Client: What is the target, and where does the binder sit on it?

Consultant: It is a bacterial HNH endonuclease, possibly just one domain of it. The binder is a nanobody, modelled against a site made of loops and helices. All structures and binding effects here are computed predictions, not laboratory measurements.

Client: Here are the sequences, with the nanobody numbered sequentially rather than by an antibody scheme.

Target: MPADRFTPEASDADLNREKGRARELRQSTWWKRRIAGGVCHYCGRRVGPKALTADHVVPLIRGGKSVRGNMVPACKDCNSKKQSLLPWEWDASLRGLGRRADD

Starting nanobody: EVKLVESGGGLVQPGGSLRLSCAASGSISSFMSMGWYRQTPGKQRDLVADIWGGGLTIYGDSVKGRFTISRDNTKNTVYLQMNSLKPEDTAVYYCYGMKNINTKYWGQGTQVTVSS

Here is the predicted structure of the unmutated complex.
């Protein structure tokens, strides 16, 4: 039985396709409005719009898609620390707790 | 600051259904995630269901296929539809919201009891 909901990693072709879609979204008026407040989605710090990057909540290599629901503004520190983790993996690691919500 | 208030708990027979609601006192549209945890006396809180800003849902293994989480941002409310309830589902159910990794909110809990 599969171990989780994101078992297959994305192929190289899928990654290239989704990277292209991400570039299109970053140029959209939707994204410009999304970053205008200058606030990192993950830590809540106001770092200014120019200091925000687009991060995929579910990473592309974990099967995430470049859609509005999966793209959030992140500061450099949060983007670097999250890397390719799924959101609940990262939440657990940030707490330093091990397996609080084991399943 | 956001307050979370649960409702919909109660006593139900095995095999029955309940729908929990979690009303937030403020906007939840920017939250990283919202969800439900449950706790029985003497045990730690266990994840029941979690819904992330992009609609991604995560369920505890023991509730997969029976429970469904959903979110209505216009009503600032998160729902947990619980079907095919078992005595093992008896617990206090807590609403949980993560605005960001530094700002987390918990409700006061609502009791769900599954018993004949």
């Amino acid at each position: 039985m599969p171990a989780d909901r994101f078992t297959p990693e994305a192929s190289d072709a899928d990654l290239n396709r989704e990277k292209g879609r991400a570039r299109e979204l970053r140029q959209s008026t939707w994204w410009k409005r999304r970053i205008a407040g200058g606030v990192c989605h993950y830590c809540g710090r106001r770092v200014g719009p120019k200091a925000l990057t687009a991060d995929h909540v579910v990473p592309l290599i974990r099967g995430g898609k470049s859609v509005r629901g999966n793209m959030v503004p992140a500061c450099k520190d949060c983007n670097s620390k999250k890397q390719s983790l799924l959101p609940w993996e990262w939440d657990a690691s940030l707490r330093g707790l091990g397996r609080r919500a084991d399943d | 600051e956001v307050k979370l208030v649960e409702s919909g708990g109660g006593l139900v027979q095995p095999g029955g259904s309940l729908r929990l609601s979690c009303a937030a006192s403020g906007s939840i549209s920017s939250f990283m995630s919202m969800g439900w945890y449950r706790q029985t006396p003497g045990k730690q809180r266990d994840l029941v269901a979690d819904i992330w800003g992009g609609g991604l849902t995560i369920y505890g293994d023991s509730v997969k296929g029976r429970f469904t989480i959903s979110r209505d941002n216009t009503k600032n409310t998160v729902y947990l539809q619980m079907n095919s309830l078992k005595p093992e589902d008896t617990a206090v159910y807590y609403c949980y919201g993560m605005k960001n990794i530094n700002t987390k909110y918990w409700g006061q809990g609502t009791q769900v009891t599954v018993s004949s």

What happens with M32F/W52Y/N100G?

Consultant: Predicted binding is weaker. Originally, the binder's Met32 in CDR1 rests against the target's His41 and Tyr42, Trp52 in CDR2 against Pro87, and Asn100 in CDR3 against Tyr42 and Cys43. The variant cannot be placed reliably, so its contacts are unknown. The starting sequence remains the working design.

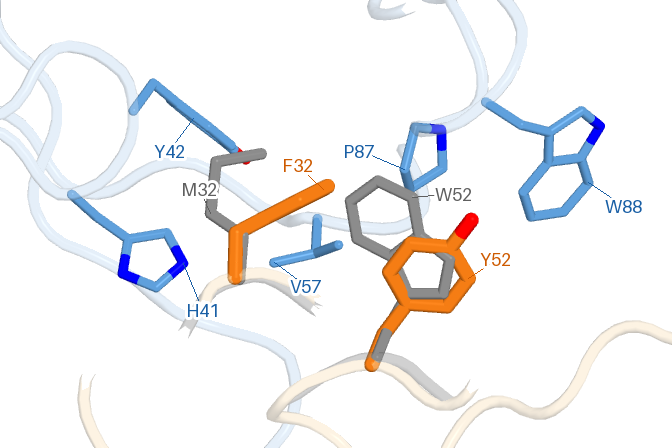
W52Y and M32F laid onto the earlier pose near target His41, Tyr42 and Pro87, with old side chains gray, new ones orange and target residues blue. The close-ups each come from a single predicted structure, whose polar contacts are dashed; the discussion ignores those that don't recur across predictions.

Client: What about K104Q?

Consultant: Computed binding goes down. Lys104 in CDR3 forms a salt bridge with the target's Asp91, which neutral glutamine cannot reproduce. That loss may explain the drop, though the variant has no dependable pose.

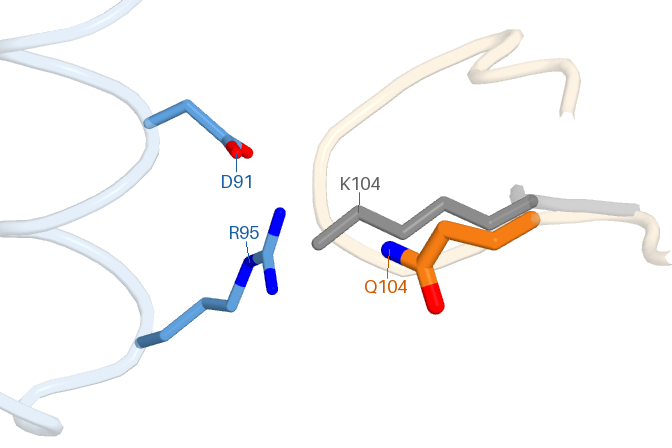
K104Q laid onto the earlier pose beside target Asp91 and Arg95.

Client: And N100G alone?

Consultant: The modelled interface deteriorates, and placement is again uncertain. Glycine removes the side chain lying against the target's Tyr42 and Cys43, and may also loosen CDR3.

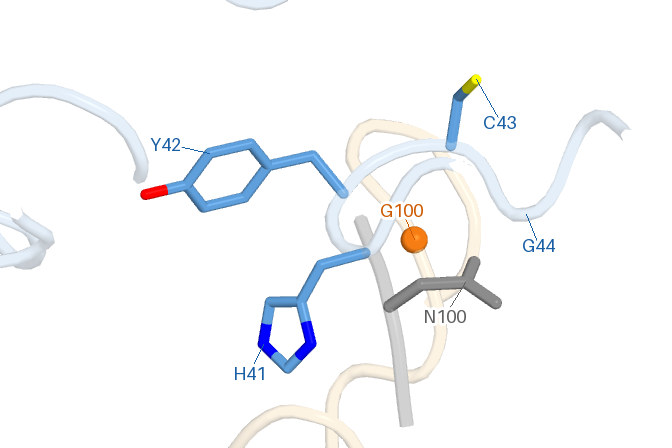
N100G beside target His41, Tyr42, Cys43 and Gly44.

Client: How does I58H fare?

Consultant: Predicted binding is much stronger. Like isoleucine, histidine at this CDR2 position contacts the target's Trp88, but the nanobody shifts so that its Trp52 reaches Trp88 too. A flat ring may suit the tryptophan surface better than a branched chain. This becomes the working design.

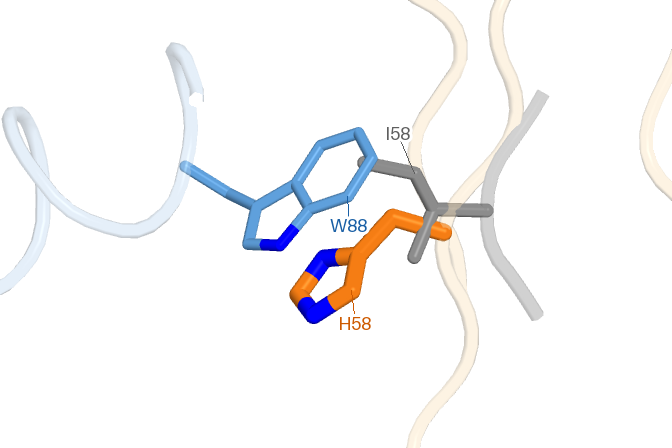
I58H next to target Trp88.

Client: What does N100M do?

Consultant: Computed binding goes down sharply. The binder's Asn100 now lies along the target's Tyr42, Cys43 and Gly44, whereas the methionine variant has no trustworthy placement. A flexible, greasy chain may fit this loop poorly.

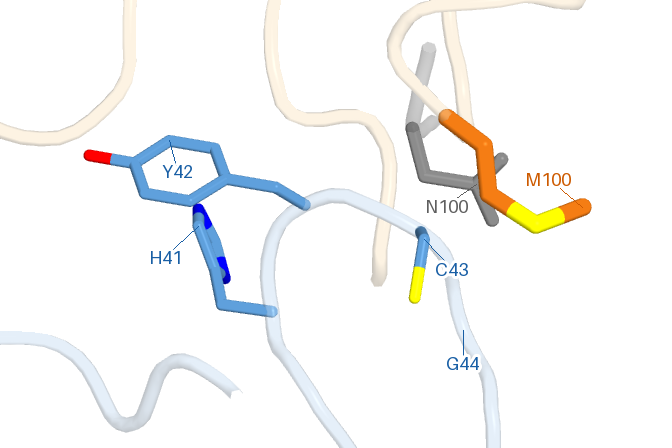
N100M near target His41, Tyr42, Cys43 and Gly44.

Client: And N102D?

Consultant: Predicted binding is weaker. Asn102 in CDR3 hydrogen-bonds to the backbone of the target's Cys43, while aspartate keeps no stable contact, perhaps because it lacks the amide donor. As the pose moves, the binder's Asn100 leaves Tyr42 and its Lys104 approaches the target's similarly charged Arg95.

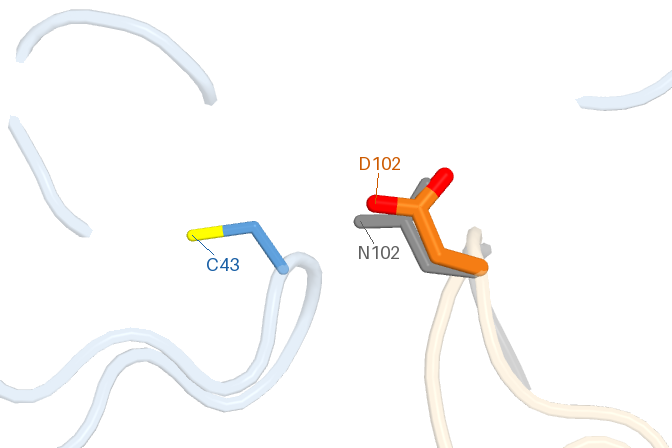
N102D beside target Cys43.

Client: What comes of I101V?

Consultant: The modelled interface deteriorates. Valine preserves this CDR3 residue's backbone hydrogen bond to the target's Tyr42 and its packing with Tyr42 and Cys43. Being a carbon shorter, it no longer reaches Leu94, suggesting that isoleucine's length matters.

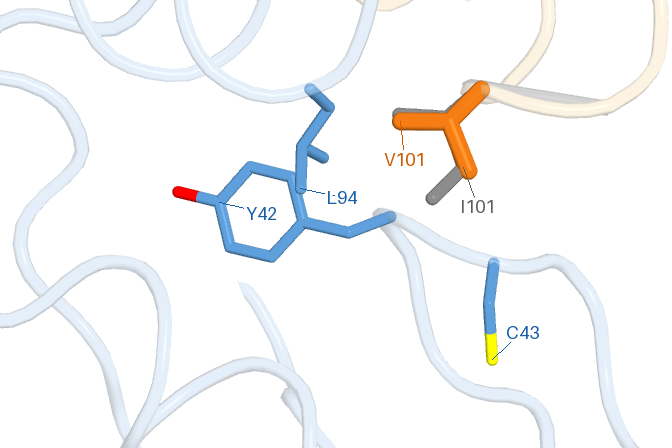
I101V among target Tyr42, Cys43 and Leu94.

Client: How about G54E/G55I/N100Y?

Consultant: Computed binding goes up, making this the working design. In CDR2, Glu54 gives up glycine's backbone hydrogen bond to the target's Gly69, and neither it nor Ile55 has a persistent contact. Tyr100 covers the same Tyr42 to Gly44 stretch as asparagine.

The pose shifts, bringing the binder's Met98 against Asp91 and its Ile101 against Trp90 and Asp91, while Ile101 and Asn102 both let go of Cys43. The new packing may outweigh the lost bonds, but no single replacement can be credited.

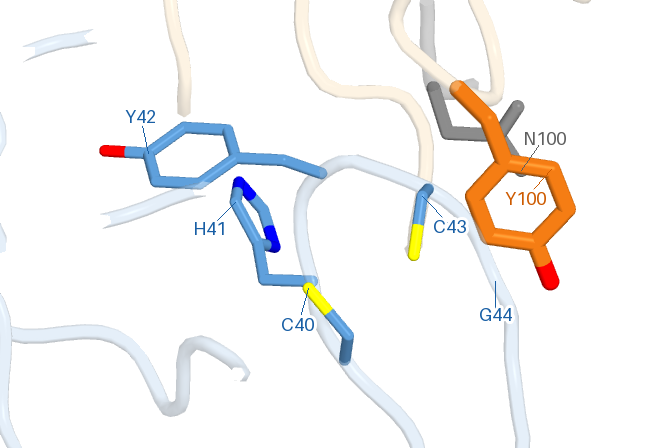
N100Y along the target loop from Cys40 to Gly44.

Client: What happens with W52Y/M98A/Y100G?

Consultant: Predicted binding is far weaker, and no convincing pose emerges. All these side chains shrink: Trp52, which spans the target's Pro87, Trp88 and Asp91; Met98 in CDR3, which meets Asp91; and Tyr100, which covers Tyr42 to Gly44. Lost surface is a plausible cause.

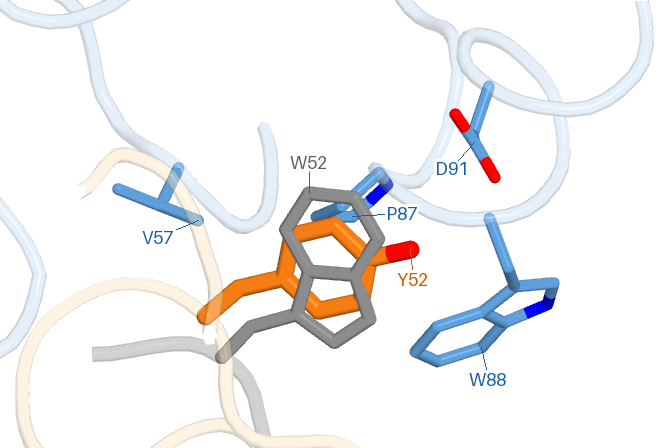
W52Y near target Val57, Pro87, Trp88 and Asp91.

Client: And M98F?

Consultant: The modelled interface deteriorates markedly. Phenylalanine keeps methionine's contact with the target's Asp91 and adds Arg95, but the nanobody moves and its Ile101 loses Asp91. A rigid ring may sit awkwardly where methionine can bend.

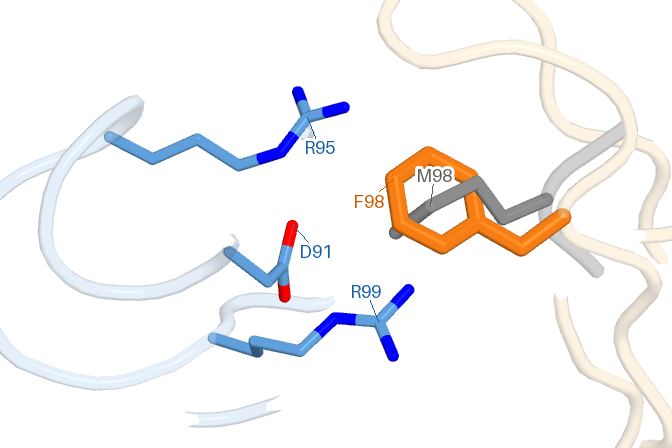
M98F beside target Asp91, Arg95 and Arg99.

Client: What about W52Y/H58E/Y100G?

Consultant: Computed binding goes down steeply, leaving the pose unresolved. The variant shrinks the ring over the target's Pro87, Trp88 and Asp91, swaps the ring against Trp88 for an acid, and removes the one along Tyr42 to Gly44. Their effects cannot be separated.

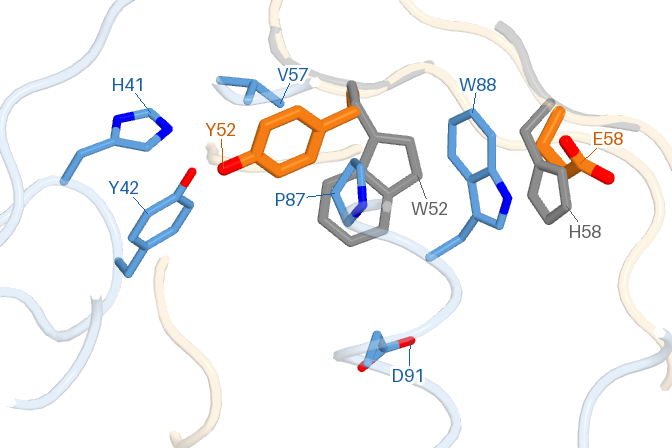
W52Y and H58E laid onto the earlier pose near target Pro87, Trp88 and Asp91.

Client: How does Y100W compare?

Consultant: Predicted binding is weaker. Tryptophan retains the target's Tyr42, Cys43 and Gly44 and adds His41, while a shift brings the binder's Asn102 against Leu94. These gains don't explain the decline; the larger ring may simply fit less well.

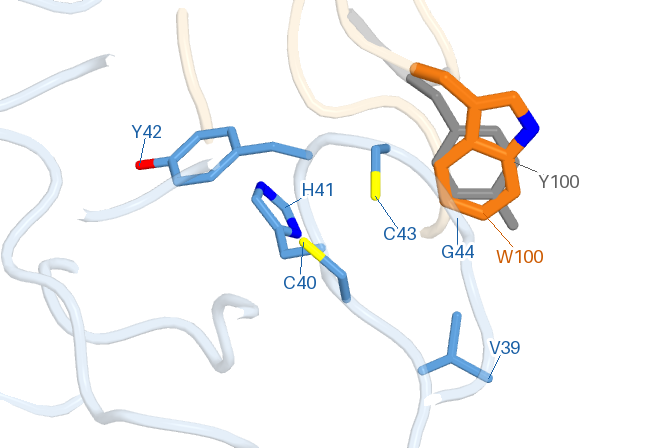
Y100W along the target loop from Val39 to Gly44.

Client: And H58D?

Consultant: The modelled interface deteriorates badly. Histidine leans on the target's Trp88, whereas aspartate finds no lasting partner and the pose changes. A short, charged side chain seems a poor match for an aromatic surface that both isoleucine and histidine reach.

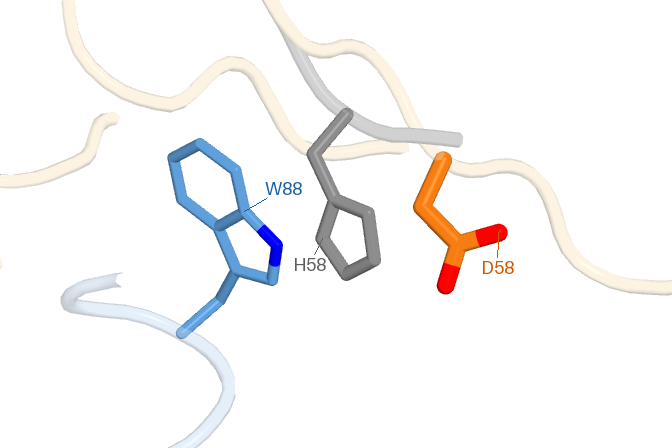
H58D near target Trp88.

Client: What does L56S do?

Consultant: Computed binding goes up, and this becomes the working design. Leu56 in CDR2 presses against the target's Val58, Pro87 and Trp88; serine only grazes Val57, Val58, Asn70 and Trp88. The nanobody resettles with its Ile55 against Gly69, while its Met98 and Ile101 leave Asp91 and the Lys104 salt bridge breaks. A smaller residue may let CDR2 seat more comfortably, but the contacts alone don't account for the gain.

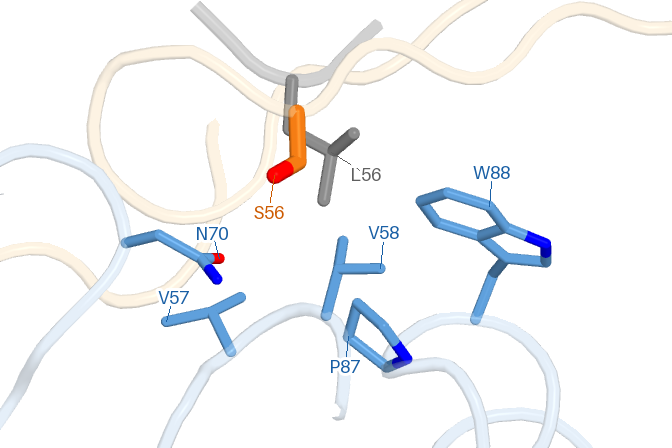
L56S among target Val57, Val58, Asn70, Pro87 and Trp88.

Client: How about W52F/E54S/Y100N?

Consultant: Predicted binding is much weaker. Compared with tryptophan, Phe52 keeps the target's Pro87 and Asp91 but trades Trp88 for Val57. Ser54 only brushes Gly69, against which Glu54 has settled, and Asn100 holds Tyr42 and Cys43 but loses Gly44.

In the shifted pose, the binder's Met32 gains Trp90 and its Tyr37 rests against Arg95. However, its Tyr96 loses a hydrogen bond to Arg95, and its Asp50 nears the likewise negative Asp91. Thinner packing and repulsion could both contribute.

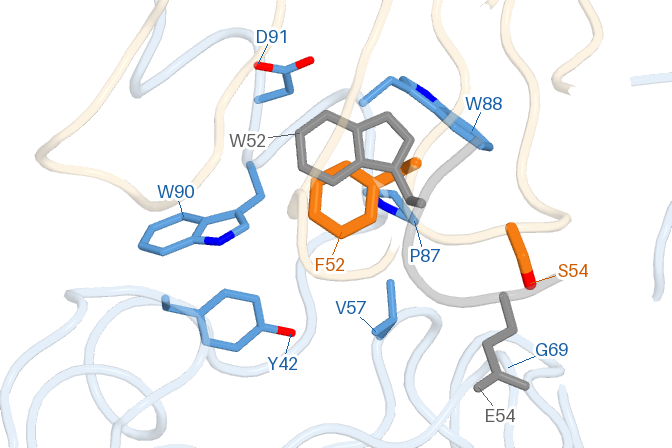
W52F and E54S near target Gly69, Pro87, Trp88 and Asp91.

Client: And F31T?

Consultant: Computed binding goes down substantially. Phe31 in CDR1 only skims the target's His41, and threonine has no consistent contact. The binder's Tyr96 also loses its hydrogen bond to Arg95. So little direct contact hardly explains the drop; phenylalanine may support the nanobody's own loop structure.

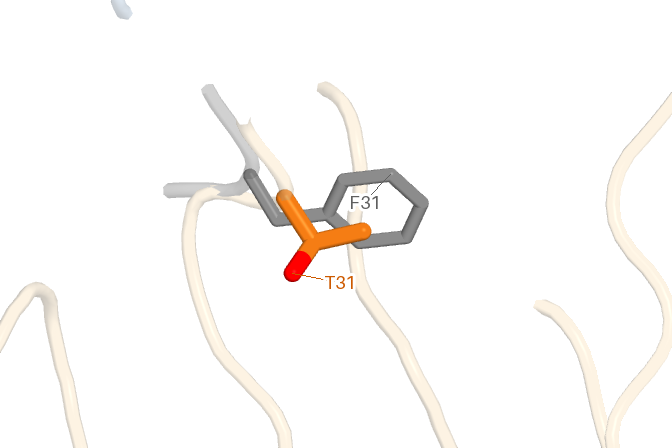
F31T, with no target residue close enough to be drawn.

Client: Which design comes out best overall?

Consultant: The one carrying G54E/G55I/L56S/I58H/N100Y. Its predicted binding is far stronger than the starting nanobody's, though confidence in its modelled interface is only moderate.

Final nanobody: EVKLVESGGGLVQPGGSLRLSCAASGSISSFMSMGWYRQTPGKQRDLVADIWGEISTHYGDSVKGRFTISRDNTKNTVYLQMNSLKPEDTAVYYCYGMKYINTKYWGQGTQVTVSS

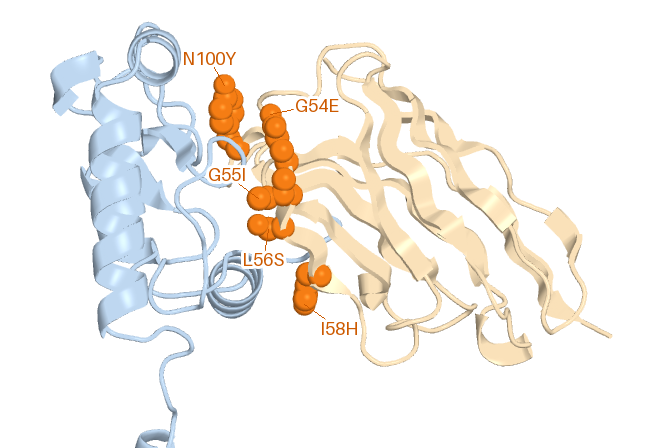
The final complex, with the target pale blue, the binder pale orange and side chains that differ from the start shown as orange spheres.

Client: So what does this target want from a binder?

Consultant: The predictions favor well-fitted packing on two patches. Around the target's Pro87 and Trp88, they favor histidine at binder position 58 and a small serine at 56. Trp52 spans this patch, although it is only ever replaced alongside other residues.

At the target's His41 to Gly44 loop, the binder offers Met32, Tyr100 and Ile101. Tyrosine is preferred to tryptophan, while isoleucine bonds to the Tyr42 backbone and is long enough to reach Trp90 and Leu94.

Around these patches, the binder's Glu54 and Ile55 rest on Gly69, its Tyr37 and Tyr96 hydrogen-bond to Arg95, and its framework Gln44 and Trp106 meet the target's tail. The salt bridge from binder Lys104 seems useful in the starting pose but is absent from the final one.

In the binder, the predictions favor keeping Phe31 and avoiding aspartate at 58 or 102, phenylalanine at 98, glycine or methionine at 100, and valine at 101. Throughout, they reward fit more than sheer bulk.